# Side-chain swaps in a minibinder against Marinococcus HPr

The starting design was a 72-residue minibinder whose three helices lay against an HPr family phosphocarrier protein from Marinococcus. All structures and outcomes described here were computed, and none was tested experimentally.

Target sequence: MREVIVNIDSKQTISELSNLLQPFKAEVYLRKASEGNVQEINLKSFLGLVSTRLENGERVYLLAEGEDKEKALDAVEEYLS

Starting binder: SLPTKNDVRQKIRRARELFAQYQKKIRKKLPAEDIFRSIDEKVEKAKTQEEIDKLAAFVDKIIAEIEAALNQ

The predicted pose of the binder on its target:
Amino acid sequence: MREVIVNIDSKQTISELSNLLQPFKAEVYLRKASEGNVQEINLKSFLGLVSTRLENGERVYLLAEGEDKEKALDAVEEYLS
Amino acid sequence: SLPTKNDVRQKIRRARELFAQYQKKIRKKLPAEDIFRSIDEKVEKAKTQEEIDKLAAFVDKIIAEIEAALNQ
């Protein structure tokens, strides 16, 4: 599990995150606080991505499962930081 | 048998239509247009059959996901 403080350029889009993840076989999940609960979103899910609002300064946690999970996590952490 | 750019454009149109149905079902607007626009741009810039095949597969996965959600 990796903790990330979201810091994305206003020119970055959710579509870039989806494209970034396509080469990886791992499933990648993001956990964040939402409306008094913890929300977990599959970042390779189109419906998960469009339902997610990430704000700069927000604390999120990344998890992954799969053989290339560390490379997938490196890429997402780089993108979100 | 292999998808053309126009085949992928038709898949994207289908995905947009299904997504509109999904938003109606859940009575909520979700921000997806930047994703669809990014896919449109990748189709326009694609130069190889391999790129077109991957885009077709990516859009097919989106369609399947939305269809599954509509059938819940």

Binder residues Phe19, Tyr22, Leu30, Ala32, Ile35, Phe36, Ile62 and Ile66 gathered around a hydrophobic target patch formed by Phe46, Leu47 and Val50. Binder Glu65 sat beside target Ser45, while binder Lys42 and Phe58 faced the target helix carrying Ser18, Asn19 and Gln22.

At each step, a script made swaps in the parent sequence, meaning the best design up to that point, and the variant was compared with it.

## Glu65 to Leu

Glu65, in the binder's third helix, packed against target Ser45, Phe46 and Leu47, hydrogen-bonding to Ser45 and to the backbone of the other two. With leucine in its place, predicted affinity fell sharply, and the parent was kept.

No reliable bound arrangement emerged. The glutamate probably capped exposed backbone NH groups at the start of a target helix, which a hydrocarbon side chain cannot do.

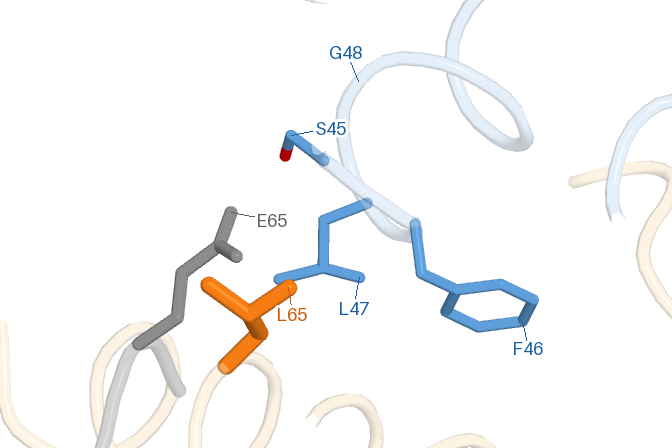
Binder Glu65 to Leu beside target Ser45, Phe46, Leu47 and Gly48, with the old side chain gray, the new one orange and target residues blue. These views use one predicted model apiece and draw its polar contacts as dashes; only those that persist from model to model count as bonds in the text.

## Leu30 to Asn, Pro31 to Tyr and Glu65 to Ala

In the binder's loop, Leu30 rested on target Val50 and Pro31 grazed it, while Glu65 bonded around target Ser45. When asparagine, tyrosine and alanine were introduced, respectively, the prediction showed much looser binding. The variant was discarded.

Its placement on the target was uncertain. Losing the glutamate was a plausible cause, although the loop swaps may have contributed.

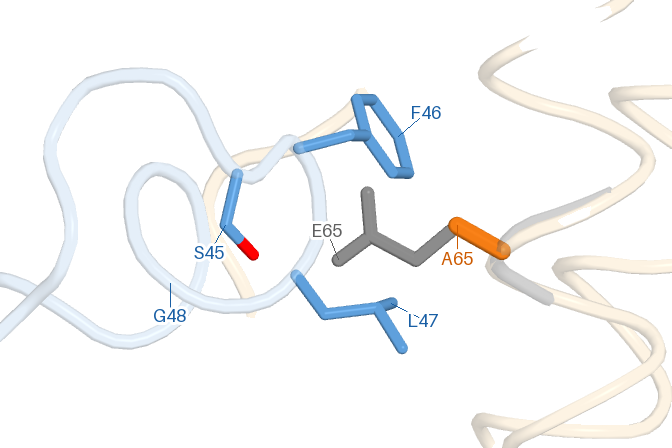
Glu65 to Ala, overlaid on the parent's pose, with target Ser45, Phe46, Leu47 and Gly48.

## Phe19 to Tyr

Phe19, in the binder's first helix, touched target Phe46, Leu47 and Val50. According to the prediction, tyrosine made the binder about as good at holding the target, and phenylalanine stayed.

Tyr19 kept the same partners, although binder Leu30 slipped from target Val50 and binder Ala32 from target Phe46. The shared aromatic ring apparently did the work, with no evident benefit from the hydroxyl.

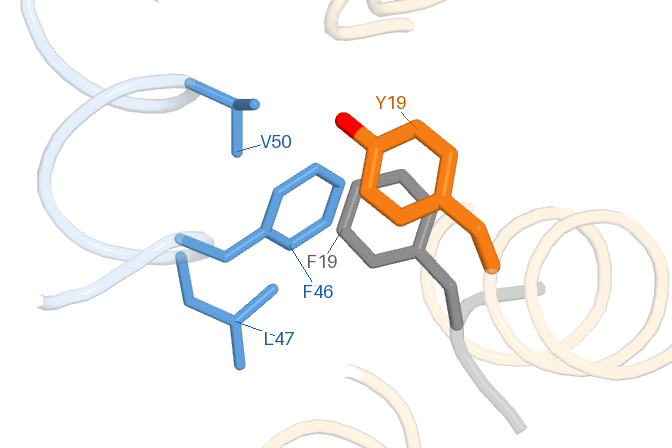
Phe19 to Tyr with target Phe46, Leu47 and Val50.

## Pro31 to Gln

Binder Pro31 lay at the rim of the interface, just brushing target Val50. Introducing glutamine left predicted binding essentially intact, and the parent was unchanged.

Gln31 only skimmed target Val50 and Arg53, probably too lightly to matter.

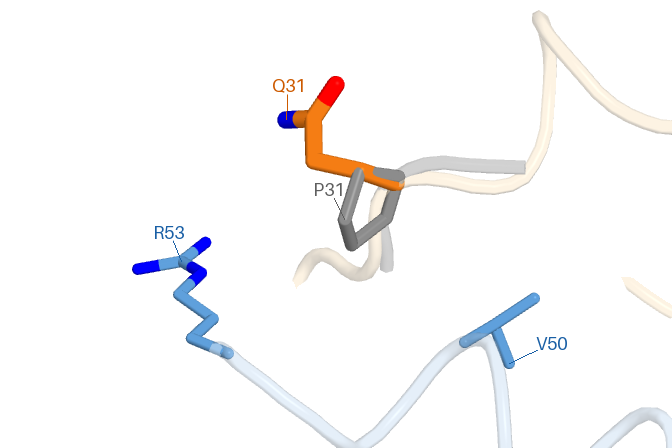
Pro31 to Gln with target Val50 and Arg53.

## Leu30 to Val, Lys42 to Phe and Phe58 to Met

Binder Leu30, Lys42 and Phe58 lay against target Val50, Asn19 and the Ser18–Gln22 pair, respectively. For the variant with Val30, Phe42 and Met58, predicted binding was lower, and it was dropped.

Val30 still reached target Val50, but Phe42 and Met58 scarcely met the target. Nonpolar groups may have suited that polar helix face poorly, though no single swap could be blamed.

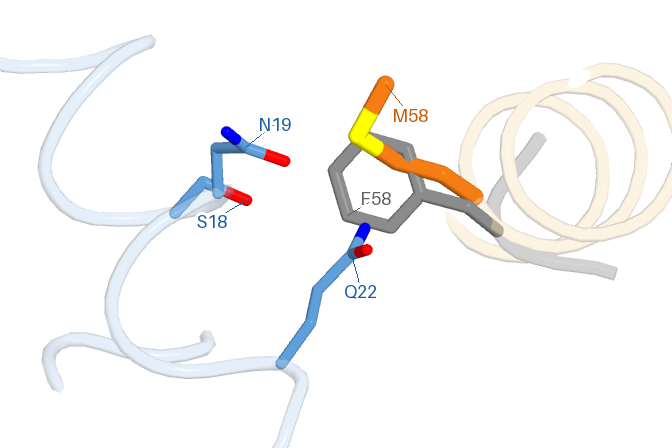
Phe58 to Met with target Ser18, Asn19 and Gln22.

## Asp34 to Ile, Ile35 to Val and Phe58 to Arg

In the binder's second helix, Asp34 grazed target Thr13 and Ser15, and Ile35 packed against target Ser15 and Phe46. Binder Phe58 covered target Ser18 and Gln22. With Ile34, Val35 and Arg58, predicted affinity rose, and this variant became the parent sequence.

Ile34 settled on target Gln12, and Val35 retained its predecessor's partners. Arg58 hydrogen-bonded to target Ser18 and Asn19 while still lying against Gln22. Those bonds were a plausible source of the gain, but this step did not separate the swaps.

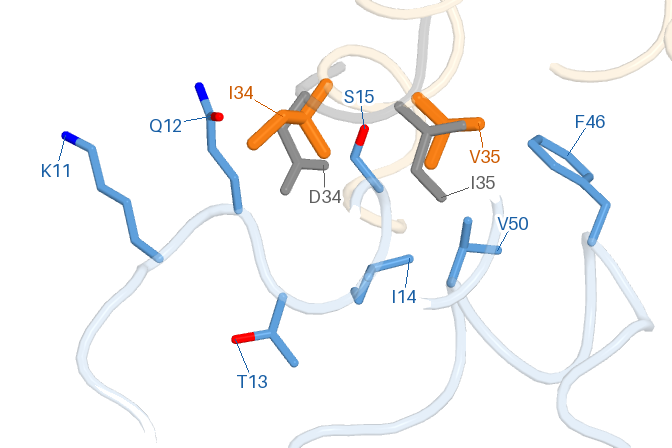
Ile35 to Val and Asp34 to Ile with target Lys11 through Ser15, Phe46 and Val50.

## Arg58 to Lys

Binder Arg58 bridged target Ser18 and Asn19 and leaned on Gln22. When lysine was introduced, modelled binding loosened, so arginine stayed.

Lys58 preserved the bridge but no longer packed on Gln22. Binder Lys42 replaced binder Ser38 in bonding to target Asn19, and binder Ile34 left target Gln12. Positive charge alone seemed insufficient; arginine's broad, flat guanidinium group may have fitted better.

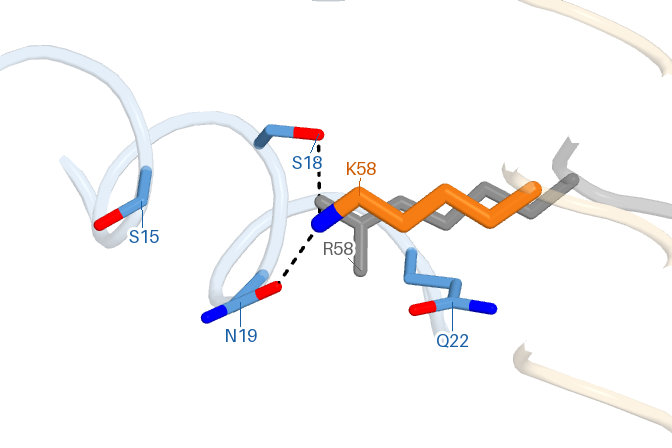
Arg58 to Lys with target Ser15, Ser18, Asn19 and Gln22.

## Phe19 to Tyr, Arg58 to Leu and Glu65 to Pro

Binder Phe19 lay on the hydrophobic patch, Arg58 bonded to target Ser18 and Asn19, and Glu65 bonded around target Ser45. According to the prediction, Tyr19, Leu58 and Pro65 together made the binder far worse at holding the target, and they were not adopted.

No dependable complex was obtained. Tyr19 had been tolerated alone, so the other swaps were likelier causes. Both removed hydrogen-bonding groups, and proline could also have distorted the third helix.

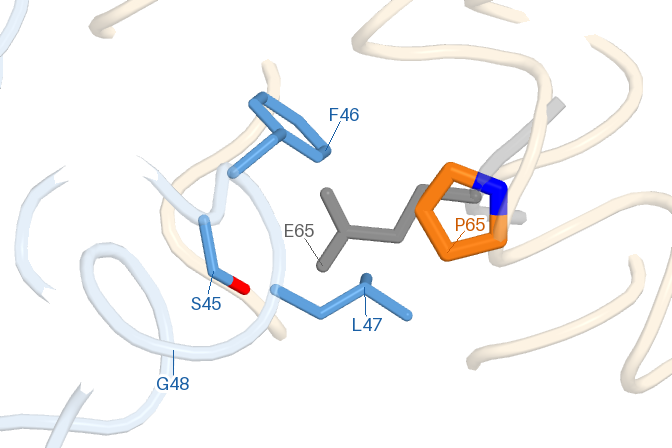
Glu65 to Pro, overlaid on the parent's pose, with target Ser45, Phe46, Leu47 and Gly48.

## Arg58 to Met

Binder Arg58 engaged target Ser18, Asn19 and Gln22. Introducing methionine lowered predicted binding, and the parent stood.

Met58 only brushed Asn19 and Gln22, and binder Ile34 and Ser38 again lost their holds on target Gln12 and Asn19. A long side chain without hydrogen-bond donors appeared inadequate here.

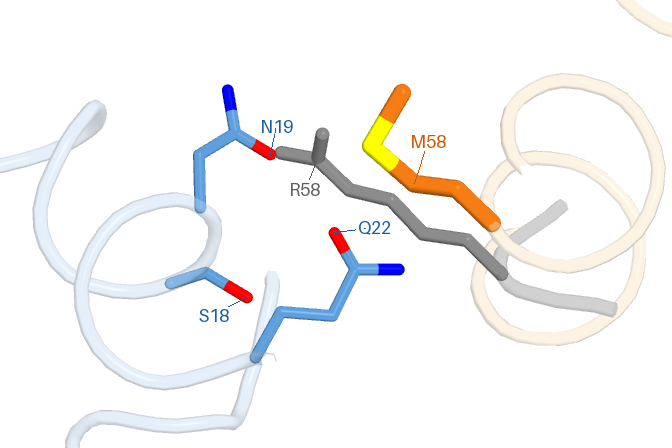
Arg58 to Met with target Ser18, Asn19 and Gln22.

## Pro31 to Ser, Phe36 to Trp and Arg58 to Leu

Binder Pro31 skimmed target Ile14 and Val50, Phe36 touched target Phe46, and Arg58 bonded to target Ser18 and Asn19. For the combination of Ser31, Trp36 and Leu58, predicted binding was lower, and it was set aside.

Ser31 remained peripheral and Trp36 still met target Phe46, while Leu58 rested on target Gln22 without hydrogen bonds. Binder Leu30 and Ala32 also left target Val50. Either that loosening or the missing arginine could have contributed.

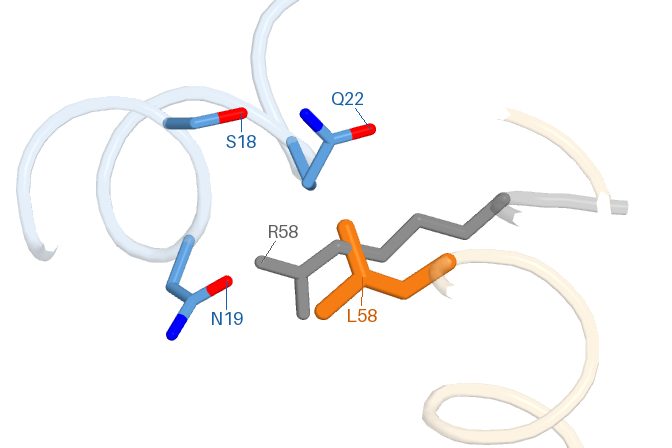
Arg58 to Leu with target Ser18, Asn19 and Gln22.

## Ile34 to Glu

Binder Ile34 rested against target Gln12. With glutamate there, computed affinity rose, and the variant became the parent sequence.

Glu34 packed against target Thr13 and Ser15, hydrogen-bonding to Thr13 and the Ser15 backbone. Its carboxylate probably capped the start of this target helix, which isoleucine could not do and the original, shorter aspartate had hardly reached.

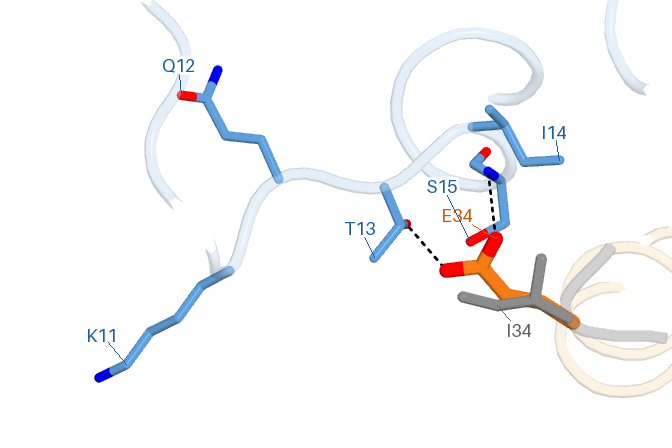
Ile34 to Glu with target Lys11, Gln12, Thr13, Ile14 and Ser15.

## Glu65 to Lys

Binder Glu65 still bonded to target Ser45 and the Phe46–Leu47 backbone. When lysine was introduced, the prediction showed far looser binding, and glutamate was retained.

The binder could not be placed with confidence. Lysine is long and polar but cannot accept hydrogen bonds from backbone NH groups, so, like leucine, it presumably left them unsatisfied.

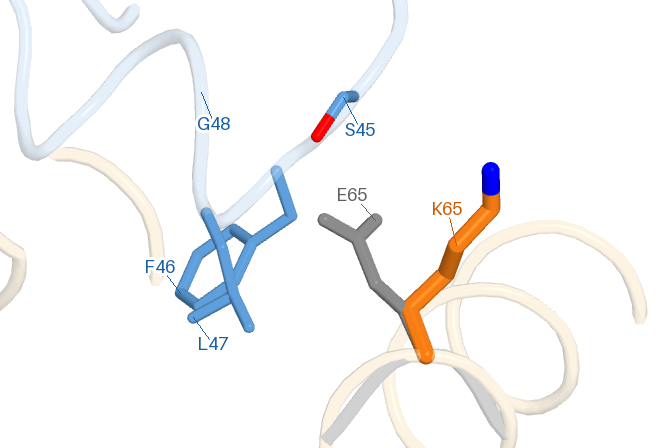
Glu65 to Lys, overlaid on the parent's pose, with target Ser45, Phe46, Leu47 and Gly48.

## Pro31 to Asp

Binder Pro31 made only glancing contact with target Ile14 and Val50. According to the prediction, aspartate made the binder better at holding the target, and it was carried into the parent sequence.

Asp31 itself merely grazed Val50. Binder Glu34 shifted from target Thr13 toward Gln12, and binder Leu30 eased off target Val50. These contacts did not clearly explain the gain.

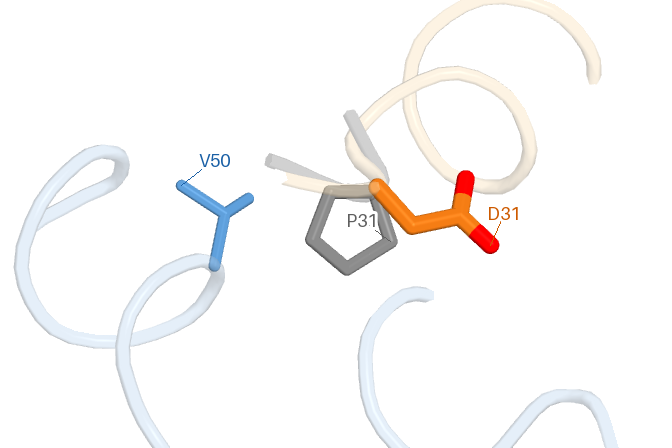
Pro31 to Asp with target Val50.

## Val35 to Lys, Arg58 to Asp and Ile62 to Asn

Binder Val35 packed against target Ile14, Ser15 and Phe46, Ile62 also touched Phe46, and Arg58 bonded to target Ser18 and Asn19. Introducing Lys35, Asp58 and Asn62 greatly lowered predicted binding, and the parent was kept.

Lys35 bonded to the target's Ser15 backbone, but it and Asn62 put polar groups against target Phe46. Asp58 hardly reached target Asn19, and binder Glu34 lost its bond to the target's Ile14 backbone. Any of these changes might have been costly.

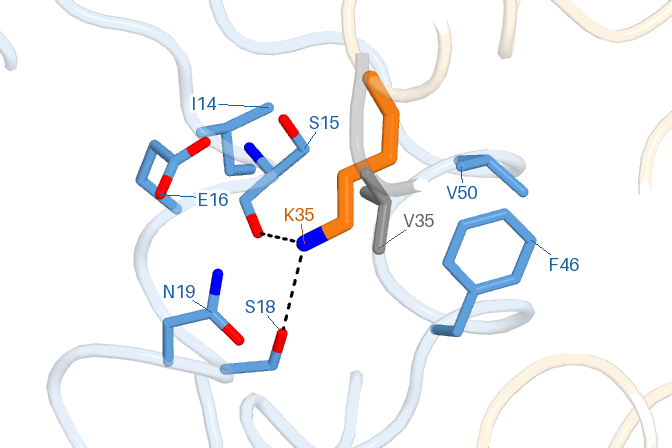
Val35 to Lys with target Ile14, Ser15, Glu16, Ser18, Asn19, Phe46 and Val50.

## Tyr22 to Leu

Tyr22, in the binder's first helix, lay against target Leu47. For leucine, predicted binding was much lower, so tyrosine stayed.

Leu22 still touched Leu47, but binder Phe19 lost target Val50. The larger ring may have supported the neighboring packing, although the contacts only partly explained so large a drop.

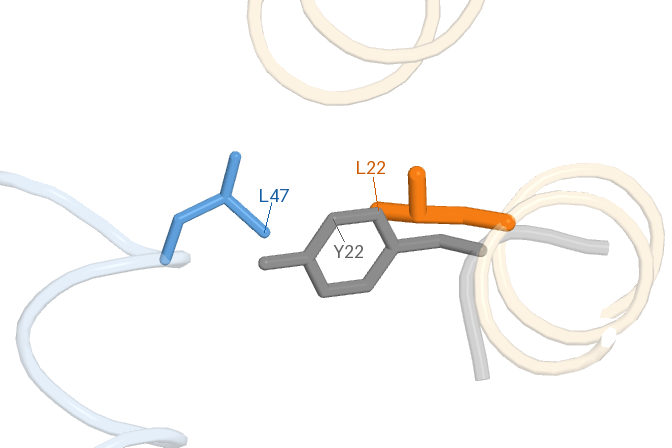
Tyr22 to Leu with target Leu47.

## Leu30 to Asn

Binder Leu30 now only skimmed target Val50 and Ser51. With asparagine there, predicted affinity fell, and the swap was not kept.

Asn30 packed against Ser51, while binder Glu34 stopped packing on target Ile14. The effect may have been indirect, through the loop's positioning of the second helix.

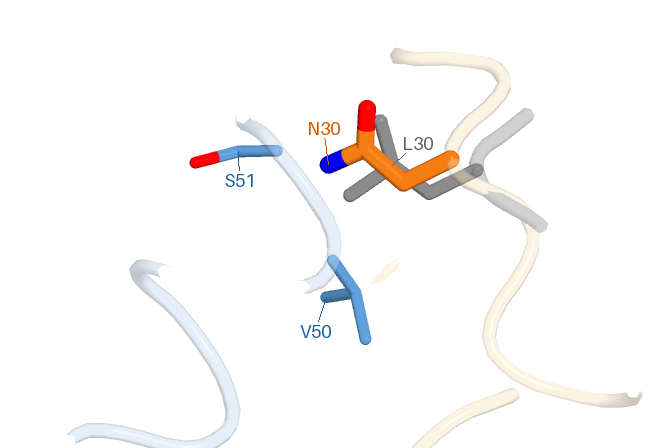
Leu30 to Asn with target Val50 and Ser51.

## Arg58 to Phe

Binder Arg58 bonded to target Ser18 and Asn19 alongside Gln22. When the original phenylalanine was reintroduced, modelled binding became much looser, and arginine remained.

Phe58 packed on Gln22 without hydrogen bonds, and binder Val35 left target Ser15. A new bond from binder Lys42 to target Asn19 apparently did not compensate. This isolated reversal supported a role for arginine in the earlier combined gain.

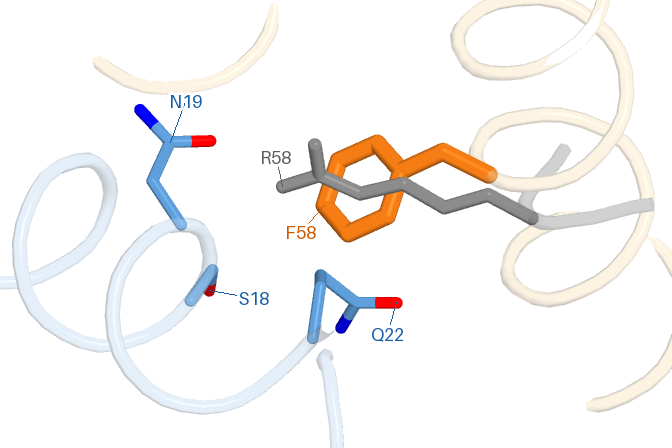
Arg58 to Phe with target Ser18, Asn19 and Gln22.

## The resulting design

The best design carried Pro31 to Asp, Asp34 to Glu, Ile35 to Val and Phe58 to Arg. It was predicted to bind far better than the start, with a confidently modelled interface.

Final binder: SLPTKNDVRQKIRRARELFAQYQKKIRKKLDAEEVFRSIDEKVEKAKTQEEIDKLAARVDKIIAEIEAALNQ

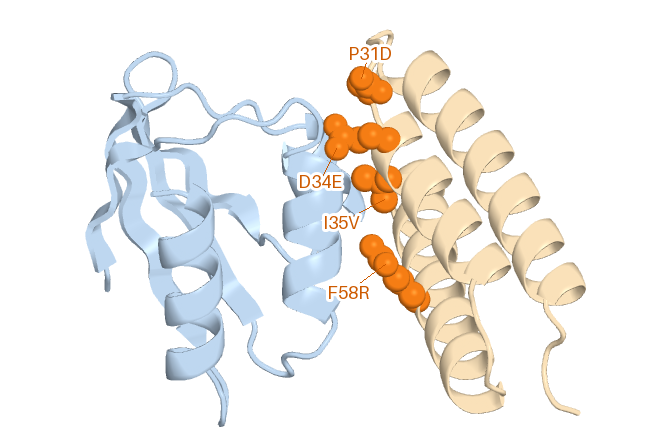
The final complex, with the target pale blue, the binder pale orange and side chains that differ from the start as orange spheres.

## What the target favored

The predictions favored a nonpolar cover for target Phe46, Leu47 and Val50, supplied by binder Phe19, Tyr22, Ala32, Val35, Phe36, Ile62 and Ile66. Position 19 accepted either phenylalanine or tyrosine, whereas position 22 strongly preferred tyrosine to leucine.

Around that patch, they favored specific polar partners. Binder Glu65 accepted hydrogen bonds at target Ser45 and the Phe46–Leu47 backbone, and every variant lacking it lost a reliable pose. Binder Glu34 played a similar role at target Ile14 and Ser15. Binder Arg58 combined bonds to target Ser18 and Asn19 with packing on Gln22, while binder Ser38 and Lys42 also met Asn19. In the binder's loop, Leu30 and Asp31 were preferred for less clear reasons.

The predictions argued against replacing Glu65, putting lysine or nonpolar residues at position 58, and shrinking Tyr22 to leucine. More tentatively, because those swaps were made only in combination, they argued against polar side chains at positions 35 and 62, next to target Phe46.